Side-chain changes in a nanobody against a Ruminococcus RNA-binding protein

The target is an RNA-binding protein from Ruminococcus sp., or possibly one domain of it: MKTAVNVSKGLIVRATAGRESGRLFVITETENQYCMIADGKSRKLSSPKRKNPRHLQFTEKCVDLNNMTDRKLKKILSQYSEELT

The starting binder is a nanobody, numbered sequentially along its chain: QVQLQESGGGLVQAGGSLRLSCAASGTISSIPYSGWYRQAPGKERELVASINGIGITAYADSVKGRFTISRDNAKNTVYLQMNSLKPEDTAVYYCAVFALLRGRTLELYKYWGQGTQVTVSS

This is the structural model for those sequences.
Amino acid sequence: MKTAVNVSKGLIVRATAGRESGRLFVITETENQYCMIADGKSRKLSSPKRKNPRHLQFTEKCVDLNNMTDRKLKKILSQYSEELT
Amino acid sequence: QVQLQESGGGLVQAGGSLRLSCAASGTISSIPYSGWYRQAPGKERELVASINGIGITAYADSVKGRFTISRDNAKNTVYLQMNSLKPEDTAVYYCAVFALLRGRTLELYKYWGQGTQVTVSS
């Protein structure tokens, strides 16, 4: 029986506050109590933002980050955003 | 490393109320996000309600105004108060918990409950 899934890399999340409220990101890694998030746009994969995950809304979707680029990530998140509406 | 205990489901008449509970135990550092999902026969699992670590909630349109999600951080428990129940609410309800586990490496894990049946008769 599968009861746990590691979502530390690739989980799509939504910001819940600030200027980025409502925008989608992926978690690129977890560090201590923080998640690093990127969207390929304002937060590139090479310079992700550190975010306390208690301030995020989580989704059920994960993105495979192997060989990911900012351009691909931006497109994936844009497409997923359209599916939610 | 984490066990979820769901309770509170059952059979209820339309217009009635139920309160679901999901208690998490184990080697948990924190729970930044929790939610309730449901799945009716022949339908896909859908988000019902969610709550994050600072208390921001989201609800499916079909349950707004009738359902309330809440959490008790001291007990690592998330609740779903379901009022004004309709036959359309009949489904298996699943607790989902996203947890950072205690240990040398803090990784984020998603856990699912086993599900609890809610049946609303007309």
């Amino acid at each position: 029986m599968k009861t746990a899934v590691n979502v530390s890399k690739g989980l799509i999340v939504r910001a819940t506050a600030g200027r980025e409220s409502g925008r989608l990101f992926v978690i690129t890694e977890t560090e201590n109590q923080y998640c690093m998030i990127a969207d390929g746009k304002s937060r590139k994969l090479s310079s992700p933002k550190r975010k306390n995950p208690r301030h995020l809304q989580f989704t059920e979707k994960c993105v495979d980050l192997n060989n990911m680029t900012d351009r691909k990530l931006k497109k994936i998140l844009s497409q997923y955003s359209e599916e939610l509406t | 490393q984490v066990q979820l205990q769901e309770s509170g489901g059952g059979l209820v008449q339309a217009g009635g109320s139920l309160r679901l509970s999901c208690a998490a135990s184990g080697t948990i550092s924190s729970i930044p996000y929790s939610g309730w999902y449901r799945q009716a026969p022949g339908k896909e699992r859908e988000l019902v309600a969610s709550i994050n670590g600072i208390g921001i909630t989201a609800y499916a349109d079909s349950v707004k105004g009738r359902f309330t999600i809440s959490r008790d951080n001291a007990k690592n428990t998330v609740y779903l108060q379901m009022n004004s129940l309709k036959p359309e609410d009949t489904a298996v309800y699943y607790c989902a918990v996203f947890a950072l586990l205690r240990g040398r490496t803090l990784e984020l894990y998603k856990y699912w409950g086993q599900g609890t049946q809610v049946t609303v008769s007309s």

All structures and binding outcomes here are computed predictions, and none is a laboratory measurement.

The first mutant, Ser29→Thr/Pro32→Leu in the binder's CDR1, is predicted to weaken binding sharply. Ser29 hydrogen-bonds to target Gln33, whereas the branched threonine finds no stable partner. Leucine keeps proline's contacts with target Pro53 and Phe58, but in CDR2, binder Asn52 loses its hydrogen bonds to the backbone of target Arg54 and Leu56. A disturbance in one loop seems to reach its neighbour. The starting design remains the incumbent.

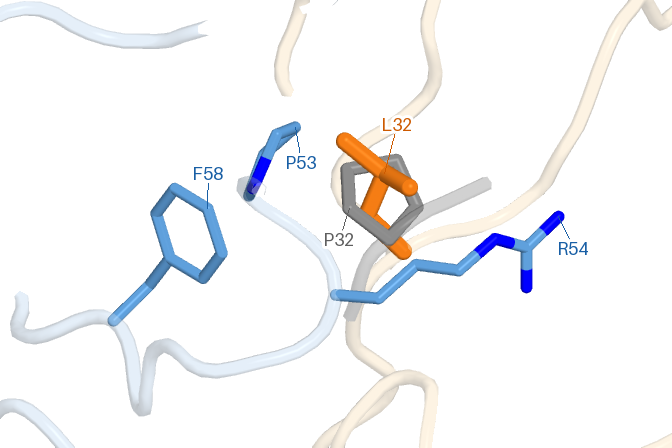
Pro32→Leu near target Pro53, Arg54 and Phe58, with the old side chain gray, the new one orange and target residues blue. Here and below, any dashes link polar atoms that lie close in one sampled model; the text follows the consensus of the predictions, so the two can differ.

Asn52→Thr/Ile54→Asp/Phe98→Tyr/Leu108→Ile underperforms the incumbent in silico. In CDR2, the shorter threonine only grazes the target backbone that Asn52 bonded to, although Asp54 adds a hydrogen bond to target His55. In CDR3, Tyr98 keeps target Val7 and Phe58 but loses Leu11, while Ile108 adds target Thr30. The missing asparagine amide is a plausible cause, though no change is tested alone.

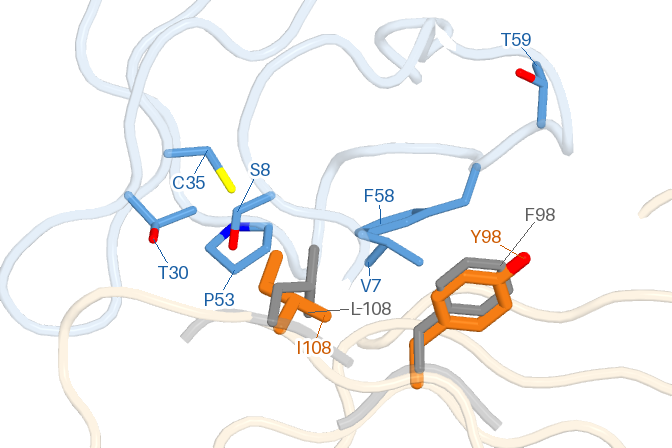
Leu108→Ile and Phe98→Tyr near target Val7, Ser8, Thr30, Phe58 and Thr59.

With Ser29→Arg/Tyr33→Phe/Tyr109→Leu/Lys110→Leu, the modelled interface deteriorates greatly and the binder shifts. Arg29 does not hold target Gln33, and Phe33 lacks the hydroxyl that bonded to the backbone of target Phe58. In CDR3, Leu109 gives up tyrosine's packing against target Val5 and Asn6, and position 110 loses its backbone pairing with Val5. Loosening both loops at once may explain the displacement.

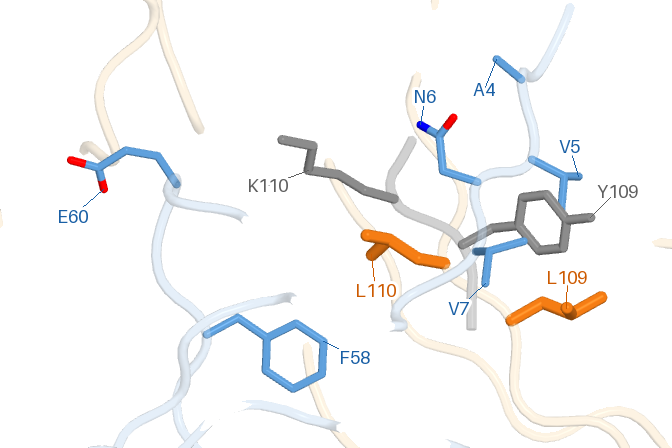
Lys110→Leu and Tyr109→Leu near target Ala4, Val5, Asn6 and Val7.

Pro32→Tyr/Tyr33→Pro, which exchanges neighbouring CDR1 residues, is expected to hurt binding. Tyr32 rests against target Pro53 and Arg54 but leaves Phe58. Pro33 makes no lasting contact where tyrosine covered target Gln57 and Phe58. The relocated ring evidently fails to do its old job, and CDR1 loses its hold on this exposed aromatic side chain.

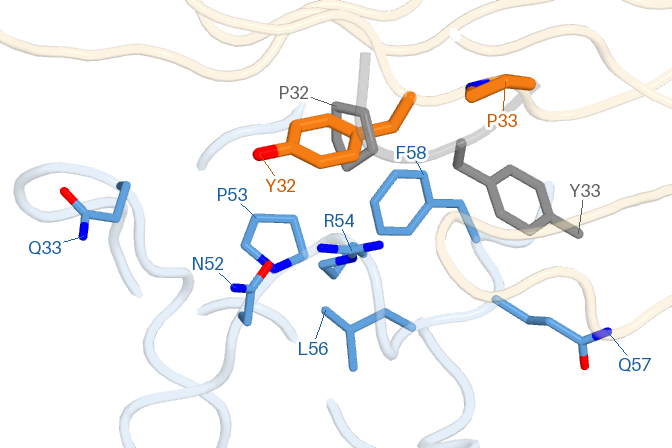
Pro32→Tyr and Tyr33→Pro near target Pro53, Arg54, Gln57 and Phe58.

Pro32→Glu/Ile54→Gln is predicted to weaken binding severely. Glu32 forms a salt bridge with target Arg54 but abandons the nonpolar surface of Pro53 and Phe58. Gln54 turns to hydrogen-bond with target Thr16, giving up isoleucine's backbone pairing with Arg54 and its packing against Arg54 and His55. The binder shifts. Exposed polar contacts must compete with water, and these probably cannot repay the lost fit.

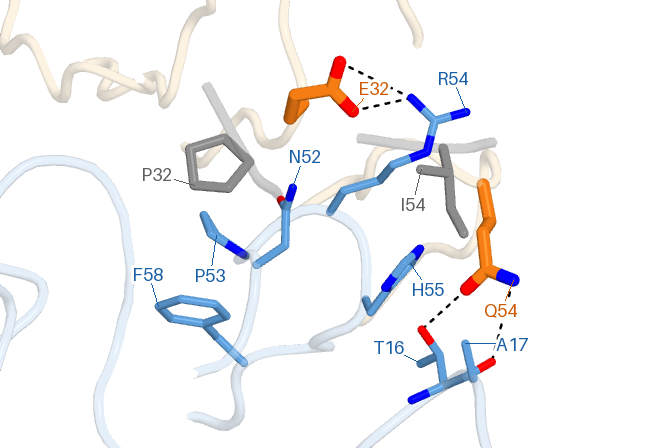
Ile54→Gln and Pro32→Glu near target Thr16, Pro53, Arg54, His55 and Phe58.

Ser29→Tyr/Tyr33→Phe outperforms the starting design in silico and becomes the incumbent. Tyr29 lays its ring against target Gln33 in place of serine's hydrogen bond. Phe33 still covers target Gln57 and Phe58, so the hydroxyl at this position appears dispensable. Elsewhere, binder Tyr109 gains a hydrogen bond to target Asn6. Broader packing at position 29 may contribute, but the changes share the credit.

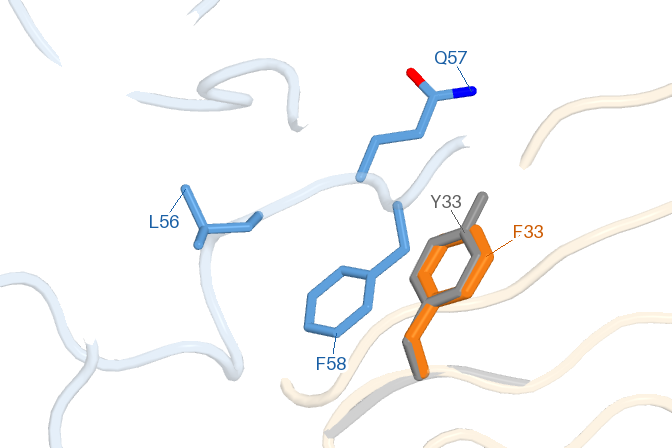
Tyr33→Phe beside target Leu56, Gln57 and Phe58.

Leu108→Ile/Lys110→Arg, in CDR3, is predicted to strengthen binding further and is carried forward. Ile108 preserves the backbone bonds to target Val7 and Ser8 and the packing against Val7 and Phe58, while also reaching Thr30. Arg110 pairs with the backbone of target Val5 just as lysine did. Isoleucine favours extended backbones, which may suit this strand-like pairing, though arginine's share is unknown.

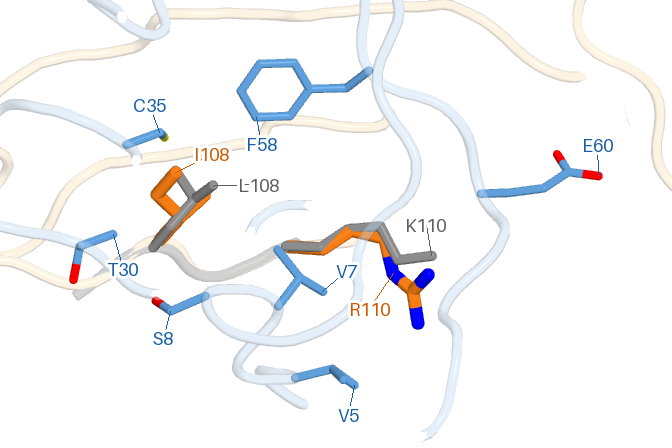
Leu108→Ile and Lys110→Arg near target Val5, Val7, Ser8, Thr30, Phe58 and Glu60.

Ile56→Val/Arg104→Gly leaves predicted binding essentially unchanged, and the incumbent stays. In CDR2, valine still reaches target Thr16 despite being a carbon shorter. At CDR3 position 104, neither arginine nor glycine engages the target consistently, so there is little to lose.

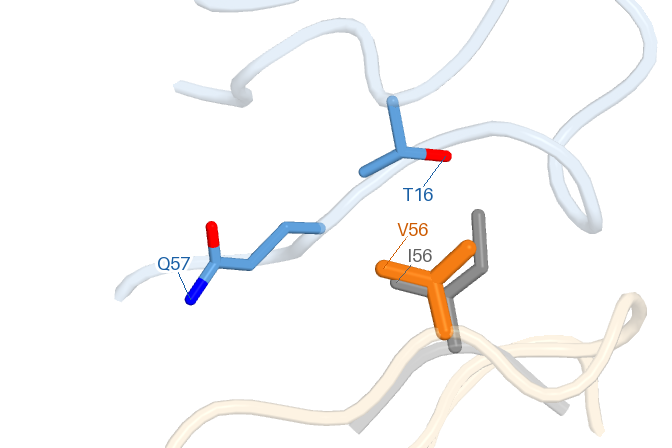
Ile56→Val beside target Thr16 and Gln57.

Under Pro32→Leu/Ile56→Val, the modelled interface deteriorates markedly. The incumbent's Pro32 touches target Pro53, Arg54 and Phe58, but leucine here keeps only Phe58. Val56 loses target Thr16, and binder Asn52 loses its bonds to Thr16 and the Arg54 backbone. Since valine was tolerated in the preceding mutant, its effect may depend on how CDR1 sits.

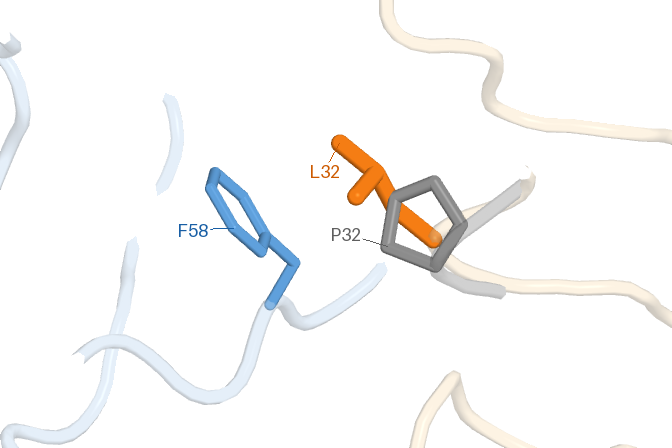
Pro32→Leu beside target Phe58, with the old binder laid onto the new pose.

Pro32→Leu/Gly53→Val/Ile108→Ala/Tyr109→Leu is expected to hurt binding badly, and no reliable arrangement of the complex emerges. In the incumbent, Gly53 bonds through its backbone to target Arg54, Ile108 lies against target Val7, Thr30 and Phe58, and Tyr109 covers target Ala4 and Asn6. Alanine would remove much of that nonpolar bulk, but with all the loops altered, the cause cannot be located.

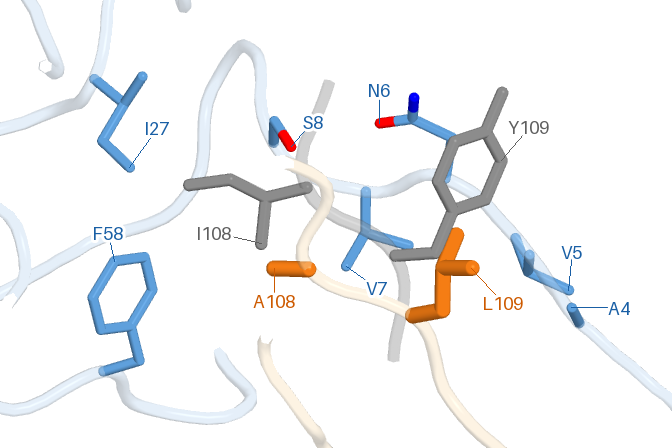
Ile108→Ala and Tyr109→Leu near target Ala4, Asn6, Val7, Ser8 and Phe58.

Phe33→Ile/Arg110→Lys underperforms by a wide margin in silico. Ile33 leaves target Gln57 and Phe58 for Thr59, the binder shifts, and its Asn52 again loses bonds to the target. Lys110 keeps the backbone pairing with target Val5 and served in earlier incumbents. Suspicion therefore falls mainly on position 33, where a short, branched side chain may be unable to span the surface that the ring covered.

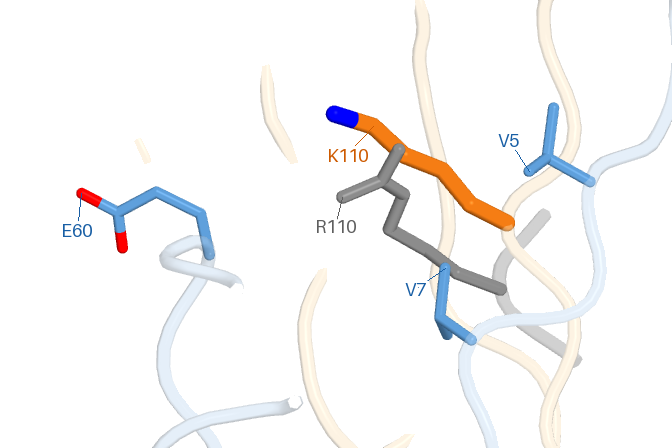
Arg110→Lys near target Val5, Val7 and Glu60.

Pro32→Leu/Arg104→Gly is predicted to bind about as well as the incumbent, which is retained. Leucine holds target Pro53 and Phe58 while releasing Arg54, and position 104 remains unengaged. Binder Asn52 loses its bond to target Thr16 but keeps those to the target backbone. Leucine at 32 can thus be accommodated, perhaps provided that these backbone bonds survive.

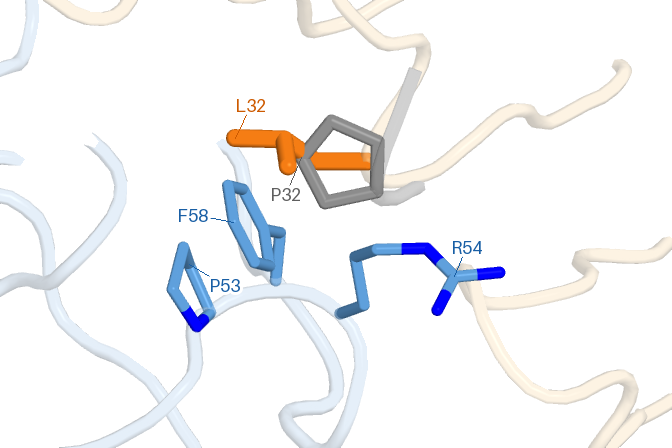
Pro32→Leu near target Pro53, Arg54 and Phe58.

Phe33→Met/Gly53→Leu/Phe98→Ile/Tyr109→Phe makes no appreciable difference in silico and is not adopted. The binder nevertheless shifts. Met33 keeps target Phe58 and trades Gln57 for Thr59, Leu53 loses glycine's bonds to target Arg54, and Ile98 retains only target Leu11. Phe109 lies against target Val5 and Asn6. New contacts, including binder Leu100 with target Phe58 and framework Leu47 with target Glu60, may compensate, so this result says little about tolerance in the original pose.

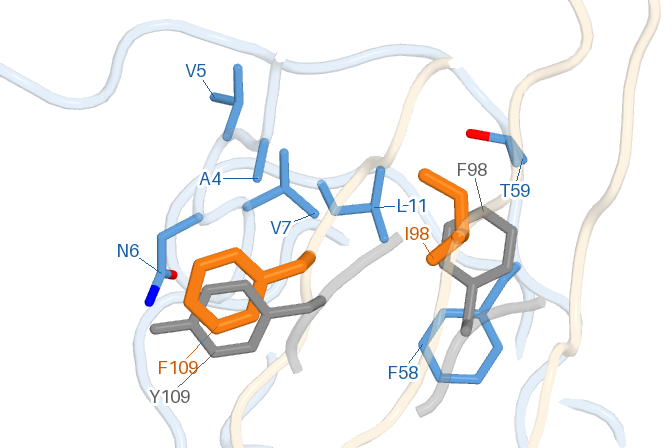
Phe98→Ile and Tyr109→Phe near target Val5, Asn6, Val7, Leu11 and Phe58.

Asn52→Lys/Tyr111→Phe is predicted to weaken binding drastically, leaving no dependable pose. The compact amide of Asn52 bonds to target Thr16 and the backbone of Arg54 and Leu56. Lysine is longer and would bring a positive charge near target Arg54. It is the likelier culprit, since phenylalanine preserves the ring with which Tyr111, at the end of CDR3, meets target Ala4.

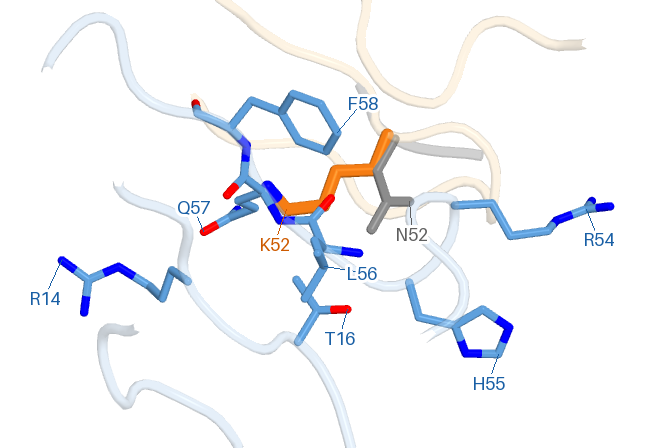
Asn52→Lys near target Thr16, Arg54 and Leu56, with the mutant laid onto the incumbent's pose.

With Gly53→Gln/Ile54→Leu, the modelled interface deteriorates steeply. Both new side chains touch target Arg54, and leucine also keeps His55, but the backbone hydrogen bonds from both positions disappear. Binder Asn52 loses target Thr16 and Leu56, and binder Ile56 also leaves Thr16. This CDR2 turn seems to depend on its backbone shape, for which side-chain contact is a poor substitute.

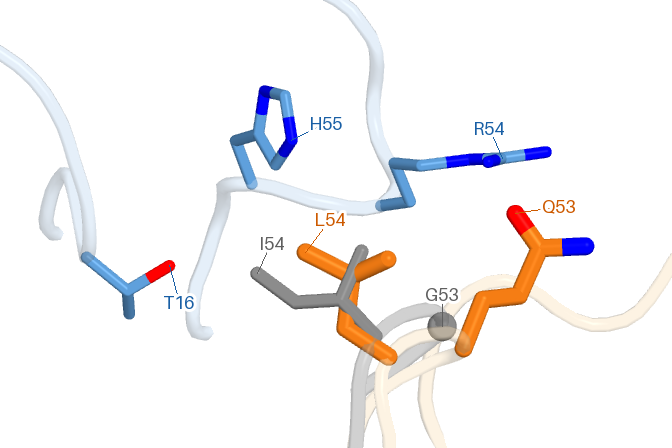
Ile54→Leu and Gly53→Gln near target Thr16, Arg54 and His55.

Pro32→Leu/Phe98→Tyr/Leu100→Ser/Arg104→Gly is expected to help binding and becomes the incumbent. Leu32 keeps target Pro53, Arg54 and Phe58. Tyr98 retains target Val7, Leu11 and Phe58 and adds a hydrogen bond to the Thr59 backbone. Ser100 largely withdraws from target Gln33, which now bonds to the backbones of binder Gly104 and Arg102. Because Pro32→Leu/Arg104→Gly alone was neutral, the gain appears to require Tyr98, Ser100 or both. The smaller serine may give the loop room to close around target Gln33.

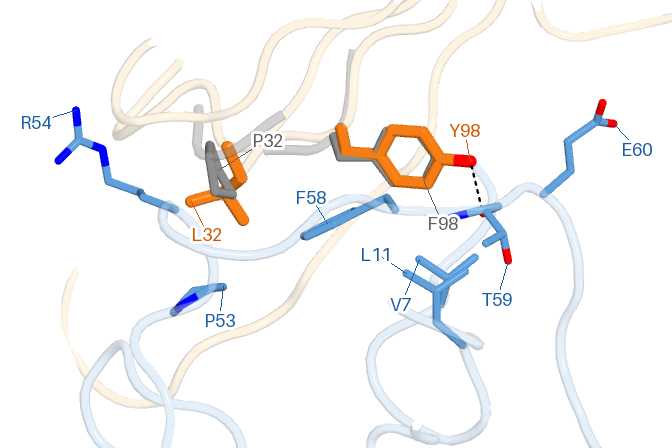
Phe98→Tyr and Pro32→Leu near target Val7, Leu11, Pro53, Arg54, Phe58 and Thr59.

Thr105→Asn/Tyr109→Phe, in CDR3, leaves the modelled interface about as good as before and is set aside. Asn105 exchanges threonine's packing against target Glu31 for a hydrogen bond to the backbone of target Asn32. Phe109 keeps target Asn6 but loses Ala4, suggesting that the tyrosine hydroxyl contributes little.

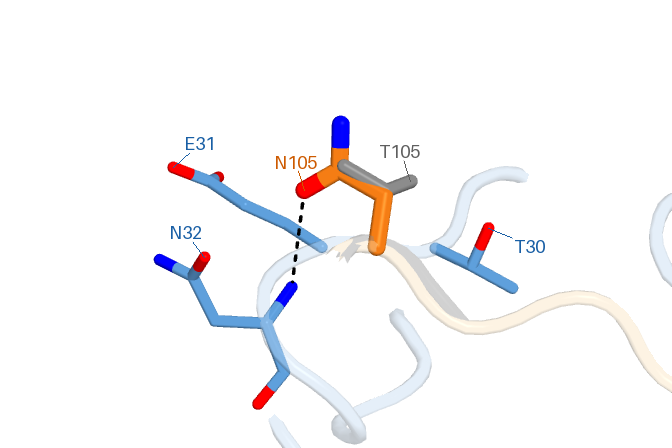
Thr105→Asn beside target Thr30, Glu31 and Asn32.

The best design overall carries Ser29→Tyr/Pro32→Leu/Tyr33→Phe/Phe98→Tyr/Leu100→Ser/Arg104→Gly/Leu108→Ile/Lys110→Arg. It far outperforms the starting nanobody in silico, and its interface is predicted with confidence.

Its sequence is: QVQLQESGGGLVQAGGSLRLSCAASGTIYSILFSGWYRQAPGKERELVASINGIGITAYADSVKGRFTISRDNAKNTVYLQMNSLKPEDTAVYYCAVYASLRGGTLEIYRYWGQGTQVTVSS

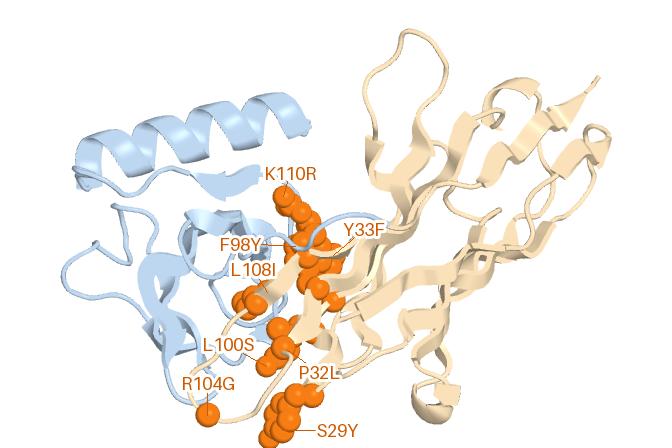
The whole final complex, with the target pale blue, the binder pale orange and side chains that differ from the start as orange spheres.

The predictions favour a binder that surrounds target Phe58 with nonpolar side chains: leucine or proline at 32, phenylalanine at 33, an aromatic ring at 98 and isoleucine at 108. Tyrosine at 98 can also reach the backbone of target Thr59. Target Gln33 is well served by tyrosine at 29 together with a CDR3 carrying small residues at 100 and 104.

The predictions also favour matching the target's exposed backbone. Binder Asn52, Gly53 and Ile54 do this at target Arg54 and Leu56, and binder Ile108 and Arg110 do it at target Val5, Val7 and Ser8, with a ring at 109 resting on Asn6. Changes to avoid are those that accompany poorer predicted binding: replacing Asn52, distorting the CDR2 turn, placing proline or isoleucine at 33, stripping bulk from 108 and 109, and trading nonpolar packing at 32 for a salt bridge. These preferences come from combined changes, and leucine at 32 shows how much a residue's value can depend on its companions.